The target is a C_GCAxxG_C_C family protein from Eubacteriales, or possibly one domain of it. The site takes in the end of an early helix, the loop after it, a glycine-rich loop and parts of the C-terminal region. The binder is a 67-residue minibinder that meets it with two helices.

Target sequence: MKSIEERVAEIKDKHTRGYNCAQIVLCSYAEELGIDEETLFRISEGFGAGMGGMMQTCGAVTAMFMALGLANSSGDLQACDTKPQTMKKVRELAAEFEKKNGSIVCRELKGIDTGKVLRSCDGCIEDSIRILGEYLLDD

Starting binder: GLRREDLTPAERAIIERRAAALAANFERYLESVEREYGSLDSPEGRRMIRIFYVEHSDLIEEALVLQ

Modelled complex:
């Protein structure tokens, strides 16, 4: 089992190789989520640069939301019974990220309109790995 | 930030390796963009190049420390 610090230490090399921010965060927890890394890599690919480059919700943050679905949902296709619980966890983790960084929106975090960077892309990835790790791990 | 004079030889080696890998990544990325959009100089090609710079700004700034 990798520690949170070991996962954070891998960010730069994965990003350099070509993972986007969503892919790094989600793939960091493949073992805990019980899903092979290639599947997680593929499903998260479109969420980079604030979803397809639109600079909306940060890809690292949306990766947390995908992980919450996998970890929290019953998967009961008939009952469809865990949406309120899952969405509550989404709001909680988003609020933690926003409290630390001032926004969950890529354009705002990167200071496109203001000229003031609130958090770098690798910083957003690190924060999301840590926030998600507190939810998924017993550390 | 990171300053050149604050780097150990081991840290410099790591940053040099990452900078080379990032350059290789960028070349592959540009090939994919050109294949999908036909030209790097199209509006969509330029958008995709801008996205790469935004996503990798920390690594780009890290590499610039060596110059």
């Amino acid at each position: 089992m990798k520690s949170i610090e070991e996962r954070v230490a891998e960010i730069k090399d994965k990003h350099t190789r070509g993972y986007n921010c969503a892919q790094i965060v989600l793939c960091s927890y493949a073992e805990e989520l019980g899903i092979d890394e290639e599947t997680l890599f593929r499903i998260s690919e479109g969420f980079g640069a604030g979803m397809g480059g639109m600079m909306q919700t940060c890809g690292a943050v949306t990766a947390m939301f995908m992980a919450l679905g996998l970890a929290n949902s019953s998967g009961d296709l008939q009952a469809c019974d865990t949406k309120p619980q899952t969405m509550k966890k989404v709001r909680e983790l988003a609020a933690e990220f926003e409290k630390k960084n001032g926004s969950i929106v890529c354009r705002e975090l990167k200071g496109i309109d203001t000229g003031k960077v609130l958090r770098s892309c690798d910083g957003c990835i690190e924060d999301s790995i840590r926030i998600l790790g507190e939810y998924l791990l017993d550390d | 930030g990171l300053r050149r004079e604050d780097l150990t030889p081991a840290e410099r080696a790591i940053i040099e390796r990452r900078a080379a890998a990032l350059a290789a990544n960028f070349e592959r990325y540009l090939e994919s963009v050109e294949r999908e959009y036909g030209s790097l100089d199209s509006p969509e090609g330029r958008r995709m190049i801008r996205i790469f710079y935004v996503e990798h700004s920390d690594l780009i700034e890290e590499a610039l420390v060596l110059q």

All structures and outcomes here are computed, so every statement about binding is a prediction with no measurement behind it.

At the start, R17 and R18 on the binder's first helix form salt bridges with target D13, while binder N25 and R28 hydrogen bond to the backbone of target T16 and R17. The second helix runs past target H15, A49, G53, M55 and D122. Each design is made from the best one so far, the incumbent, and compared with it. Swaps always refer to the binder.

The first design combines A21P, L22F and E62Y, and it ranks worse. Binder A21 and L22 only graze target T16, as E62 does target K12, and the variant cannot be placed reliably. A proline inside the first helix could distort it, but the two new aromatics might also be responsible.

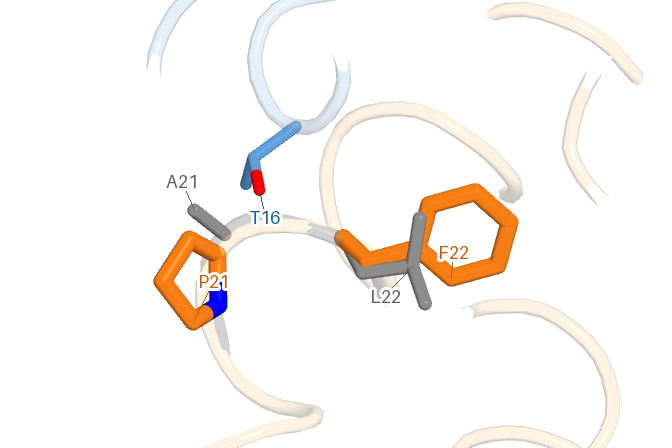
A21P and L22F near target T16, with old side chains in gray, new ones in orange and target residues in blue. The close-ups each come from a single predicted structure, whose polar contacts are dashed; only those that persist from model to model count as bonds in the text.

V54I by itself is predicted to be tolerated, with no real gain. Valine rests against target M55, and the slightly longer isoleucine also reaches target K110. The added contact leaves the ranking about where it was, so the starting design stays.

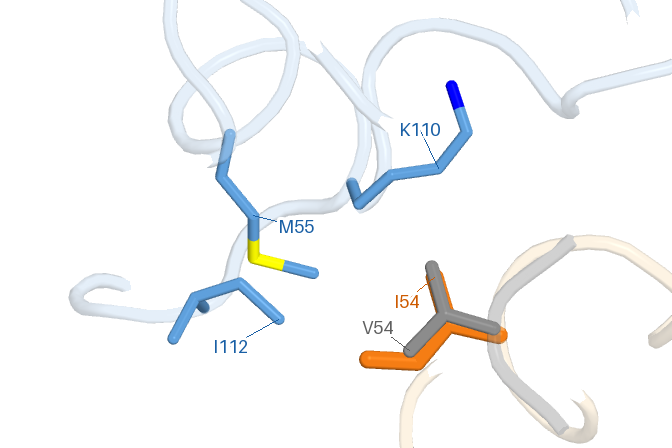
V54I with target M55, K110 and I112.

Next is A21G, which is predicted to bind far better. Glycine, like alanine, only brushes target T16, and the differences appear elsewhere. Binder N25 gains a hydrogen bond to the backbone of target H15, binder H56 loses one, and V54 now touches target K110. Glycine usually costs helix stability, but removing the methyl group may let this helix settle more comfortably against the target. This becomes the incumbent.

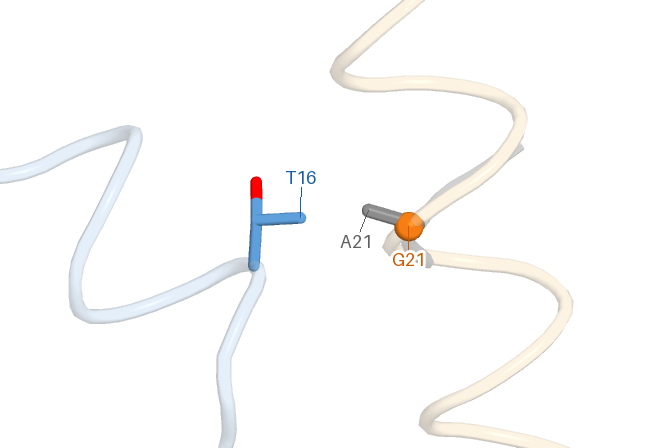
A21G beside target T16.

Repeating V54I on the glycine background gives a design that ranks about the same. Both side chains lie against target M55 and K110, so the extra carbon finds no new partner. Valine stays.

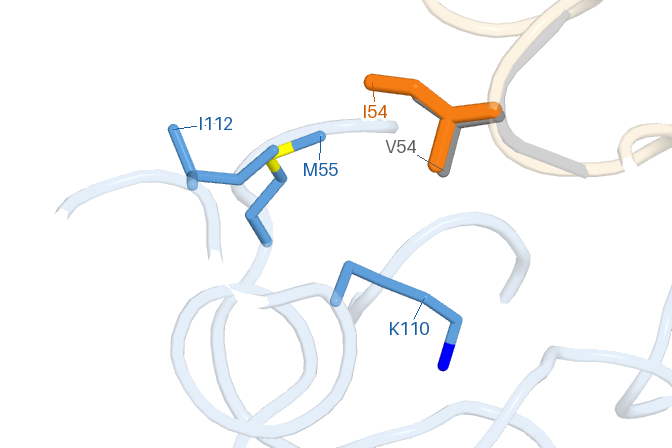
The V54I swap among target M55, K110 and I112.

Together, I15F, R47L and V54I are computed to be strongly unfavorable, and the model has no dependable placement for the binder. Binder I15 had no steady target contact, while R47 donated a hydrogen bond to the backbone of target G53, which a leucine side chain cannot do. Since V54I was neutral alone, suspicion falls on the other two swaps, without separating them.

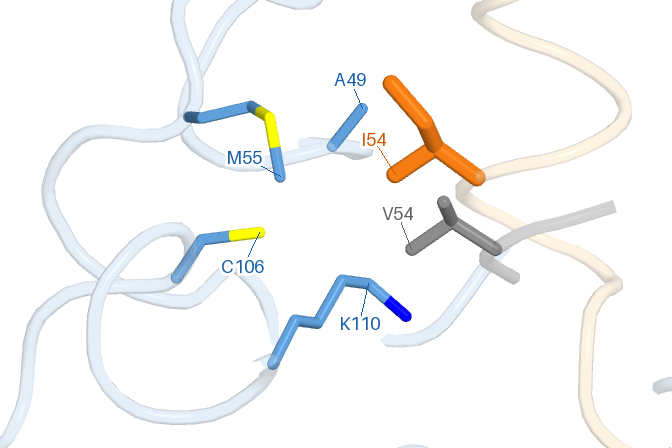
V54I with target A49, M55, C106 and K110.

V54I then comes with L59P and E62Q, and this design is predicted to bind better. Binder I54 touches target A49 as well as M55 and K110, and its backbone hydrogen bonds to K110. P59 keeps leucine's contacts with target H15 and T16 but gives up K12, which position 62 still only skims.

The surroundings shift too. Binder E55 trades its hydrogen bond to the backbone of target A49 for one to target N20, and binder N25 leans on target R17. The bonds from binder N25 to target H15 and from binder R47 to target G53 disappear. The compact proline may reseat the second helix, though nothing here isolates its effect. All three swaps carry forward.

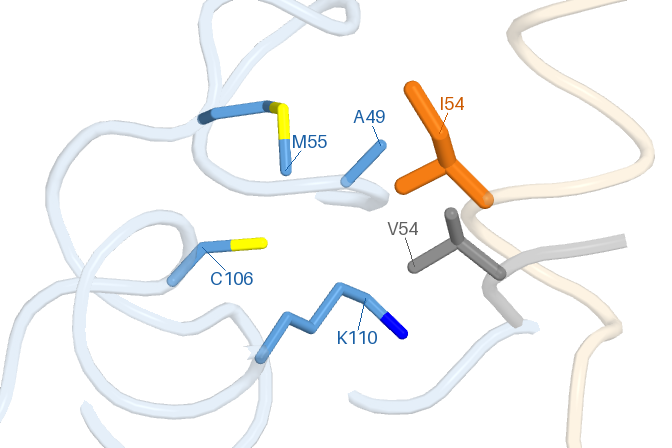
Position 54 changing from valine to isoleucine near target A49, M55, C106 and K110.

With G21Y, the design ranks far worse. Glycine made only glancing contact with target T16, and with tyrosine the binding mode becomes uncertain. Given that glycine also beat alanine, the likely reading is that this spot has very little room. A residue with hardly any contact is not necessarily sitting next to free space.

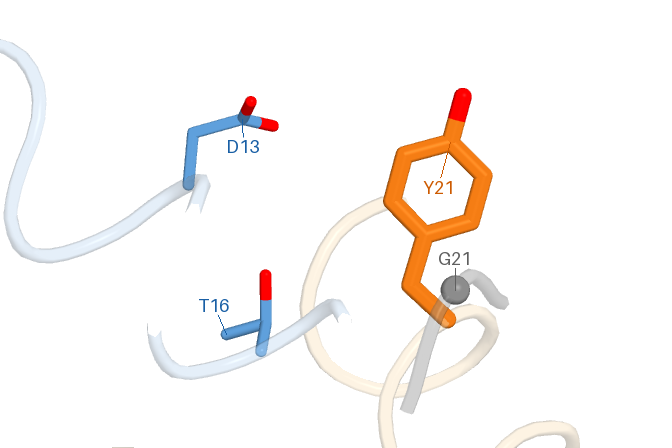
G21Y near target D13 and T16.

The combination of I54A, H56N and S57P is predicted to be severely damaging, and it yields no trustworthy complex. In the incumbent, binder I54 lies against target A49, M55 and K110, H56 rests on target H15, and S57 hydrogen bonds to target K110. Alanine offers less nonpolar surface, asparagine lacks the ring, and proline removes a hydroxyl while constraining the backbone. Any of these could contribute.

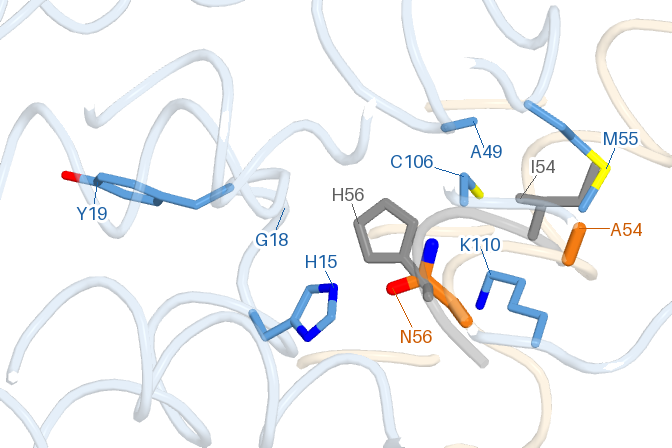
I54A and H56N, with the variant laid onto the incumbent's pose, among target H15, G18, Y19, A49, M55, C106 and K110.

H56Q alone is computed to be neutral. Histidine's contact with target H15 gives way to a hydrogen bond from glutamine to the backbone of target Y19. That looks like an even trade, suggesting that the ring is dispensable if another interaction replaces it. The incumbent keeps histidine.

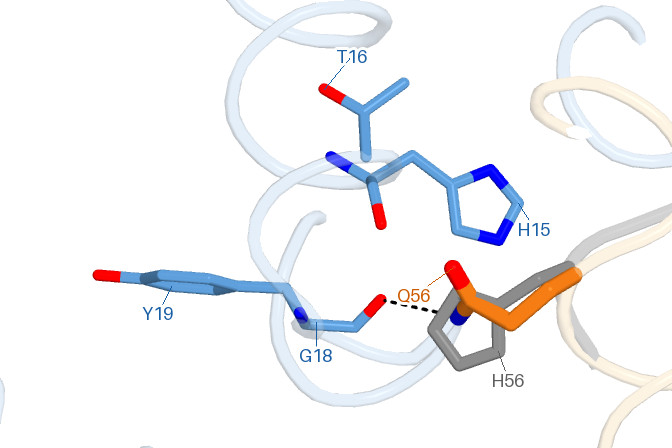
H56Q with target H15, T16, G18 and Y19.

Going back with I54V ranks about level. Valine loses touch with target M55 but keeps A49, K110 and the backbone hydrogen bond to K110. Isoleucine stays, though the earlier three-swap gain now seems to owe more to L59P, E62Q or both.

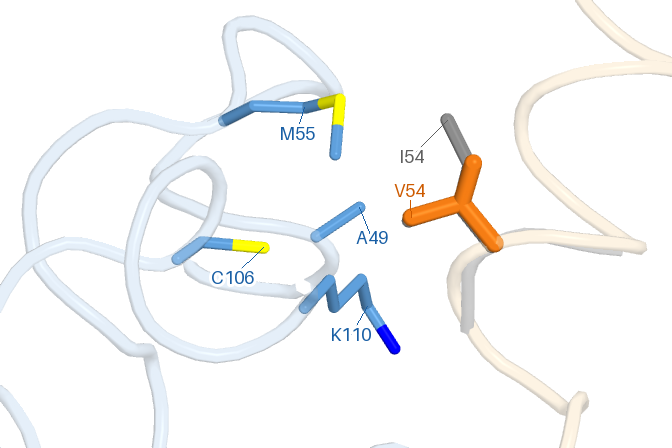
I54V among target A49, M55, C106 and K110.

The single swap D58V is predicted to bind far worse. Binder D58 hydrogen bonds to target S120 and to the backbone of target C121 and D122, and the valine variant has no convincing docked position. Removing an acid so close to target D122 might look helpful. However, backbone NH groups at the start of a helix are good partners for a carboxylate, and those bonds probably outweigh the repulsion.

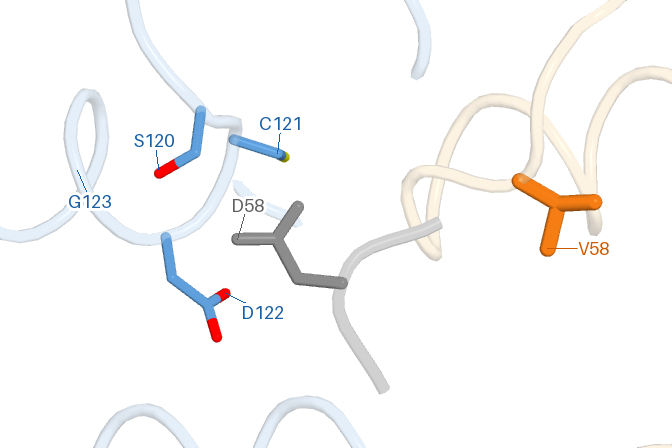
D58V, with the variant laid onto the incumbent's pose, beside target S120, C121, D122 and G123.

A design carrying N25L, E55Y and S57Q ranks far worse. Binder L25 touches target G18 in place of asparagine's contact with R17 and hydrogen bond to the T16 backbone. Binder Y55 keeps its backbone bond to target H15 and lies against A49 and C121, but loses glutamate's bond to N20. Q57 has no lasting contact where serine bonded to target K110.

Binder R28 and I54 lose hydrogen bonds too, and new contacts from binder R18 to target D13 and Q62 to target K12 evidently do not compensate. The loss of polar anchors is a plausible cause, but it cannot be assigned to one swap.

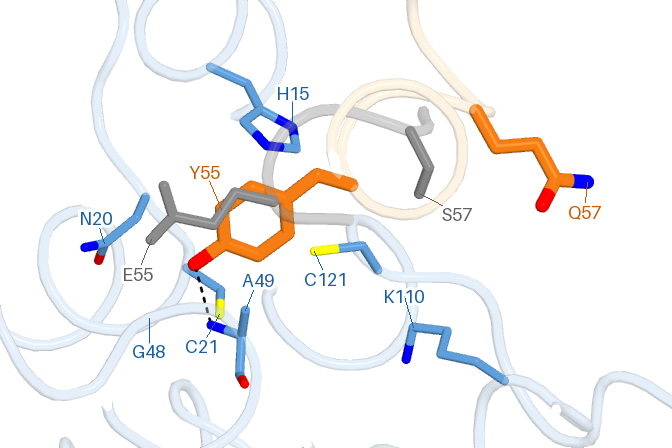
E55Y and S57Q with target H15, N20, C21, G48, A49, K110 and C121.

I15Y is predicted to be advantageous. Neither isoleucine nor tyrosine makes steady contact with the target, so the contacts do not explain the gain. An effect on the binder's own fold is possible. Y15 joins the incumbent.

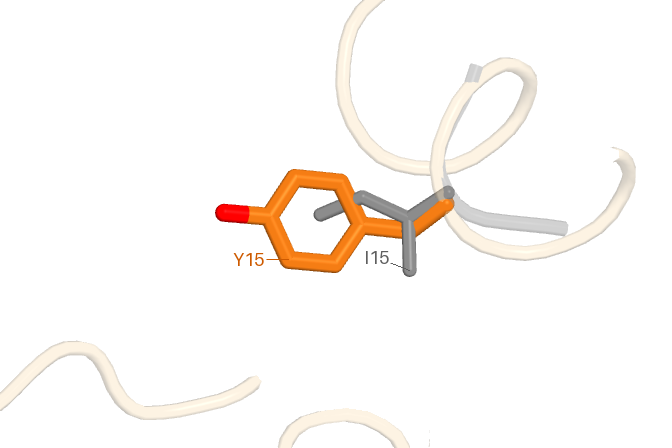
I15Y, with no target residue close enough to be drawn.

For I54Q, the prediction is worse binding. Glutamine keeps the contact with target M55 and the backbone hydrogen bond to K110, but no longer nestles against A49 or K110. Valine and isoleucine both do so on the P59 background, which suggests that a branched, nonpolar side chain suits this patch better than a flexible amide.

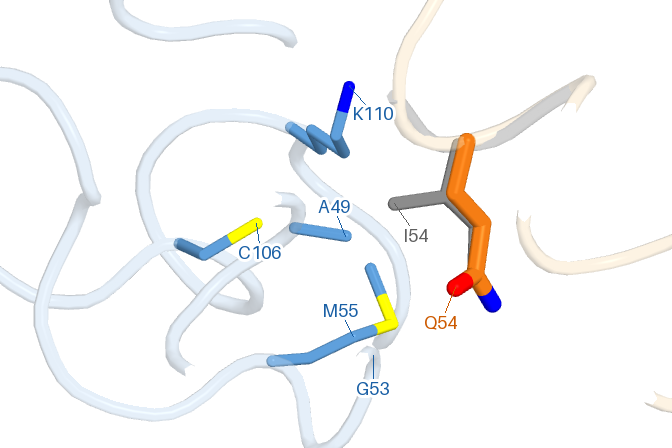
I54Q near target A49, G53, M55, C106 and K110.

On its own, N25L is computed to be unfavorable. Leucine again touches target G18 and gives up both R17 and the hydrogen bond to the T16 backbone. Binder R28 also loses its bond to the backbone of target R17, and binder D58 its bond to target S120. Exposed carbonyls at the end of a helix favor a hydrogen-bond donor, which would explain the preference for asparagine. The drop is smaller than when E55Y and S57Q came along, hinting that they added damage.

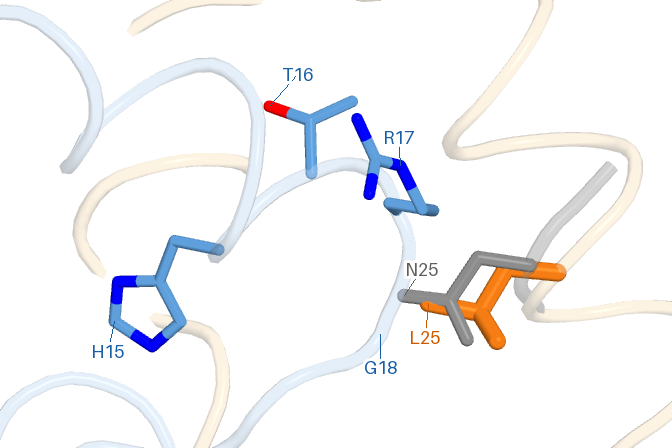
N25L beside target H15, T16, R17 and G18.

R18M is predicted to be highly damaging, leaving the binder's position unresolved. Binder R18 lies along target K12 and T16 and forms a salt bridge with D13. Methionine offers a long nonpolar chain without the charge, so the salt bridge is probably what matters, even though binder R17 also pairs with D13.

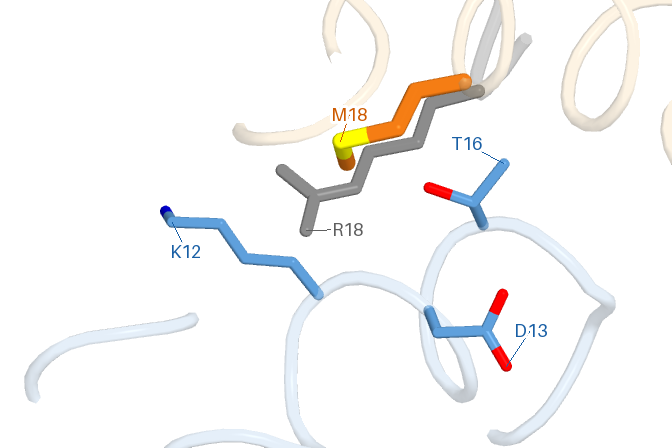
R18M with target K12, D13 and T16.

Combining N25S, E55K and D58A ranks far worse, with no reliable arrangement of the two chains. Serine may be too short to bond to target T16 as asparagine does, lysine reverses the charge beside target N20, and alanine cannot replace aspartate's bonds around target S120. This fits the D58V result, although the three effects are entangled.

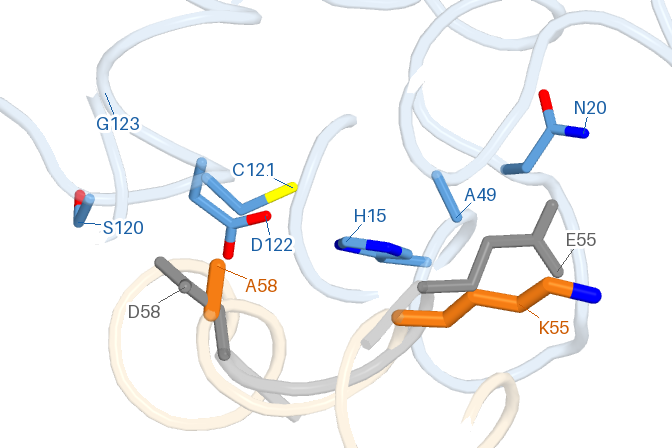
E55K and D58A, with the variant laid onto the incumbent's pose, among target H15, N20, A49, S120, C121, D122 and G123.

R18W, L22Y and H56T together are predicted to bind far worse, and the model again fails to settle on a complex. Tryptophan cannot form the salt bridge with target D13, tyrosine adds bulk near target T16, and threonine removes the ring that rested on target H15. Going by R18M, losing the arginine could be enough, but the other swaps are not cleared.

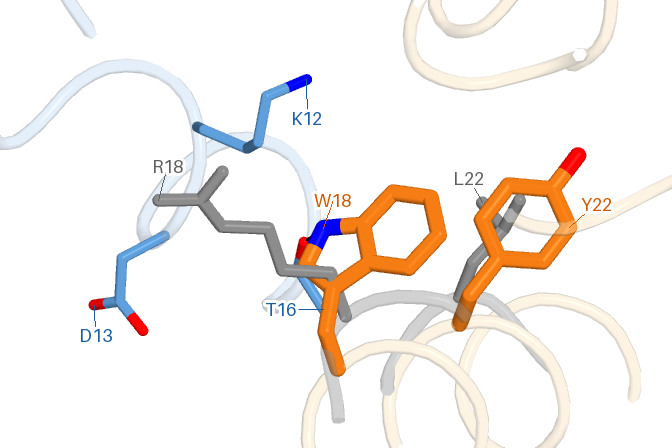
R18W and L22Y near target K12, D13 and T16.

The best design overall carries I15Y, A21G, V54I, L59P and E62Q. It ranks far better than the start, and its interface is predicted with confidence.

Final binder: GLRREDLTPAERAIYERRAAGLAANFERYLESVEREYGSLDSPEGRRMIRIFYIEHSDPIEQALVLQ

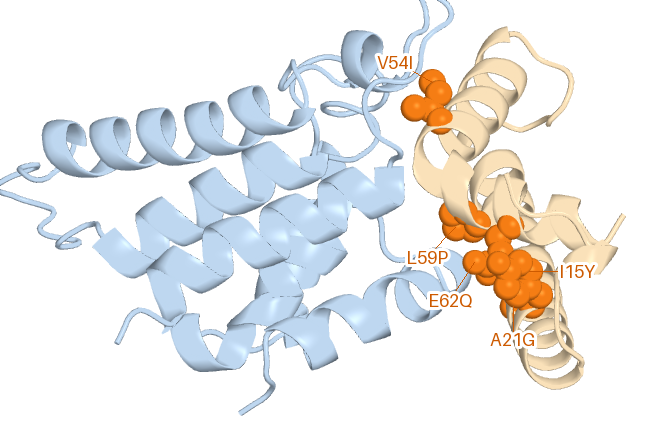
The final complex, with the target in pale blue, the binder in pale orange and the side chains that differ from the start as orange spheres.

On the binder's first helix, the predictions favor arginine at 18 to pair with target D13, glycine at 21 beside target T16, and asparagine at 25 to bond to the target backbone. Binder R17 and R28 add polar contacts but were never varied. Tyrosine at 15 is favored for reasons the interface does not reveal.

On the second helix, they favor valine or isoleucine at 54, by target A49, M55 and K110, and aspartate at 58 against target S120 to D122. Position 56 accepts histidine or glutamine. Binder E55 and S57, which bond to target N20 and K110, look worth keeping, as does the P59 and Q62 pair, though all were changed only in combinations.

The predictions argue against bulk at binder position 21, glutamine at 54, and nonpolar replacements for the polar anchors at 18, 25 and 58.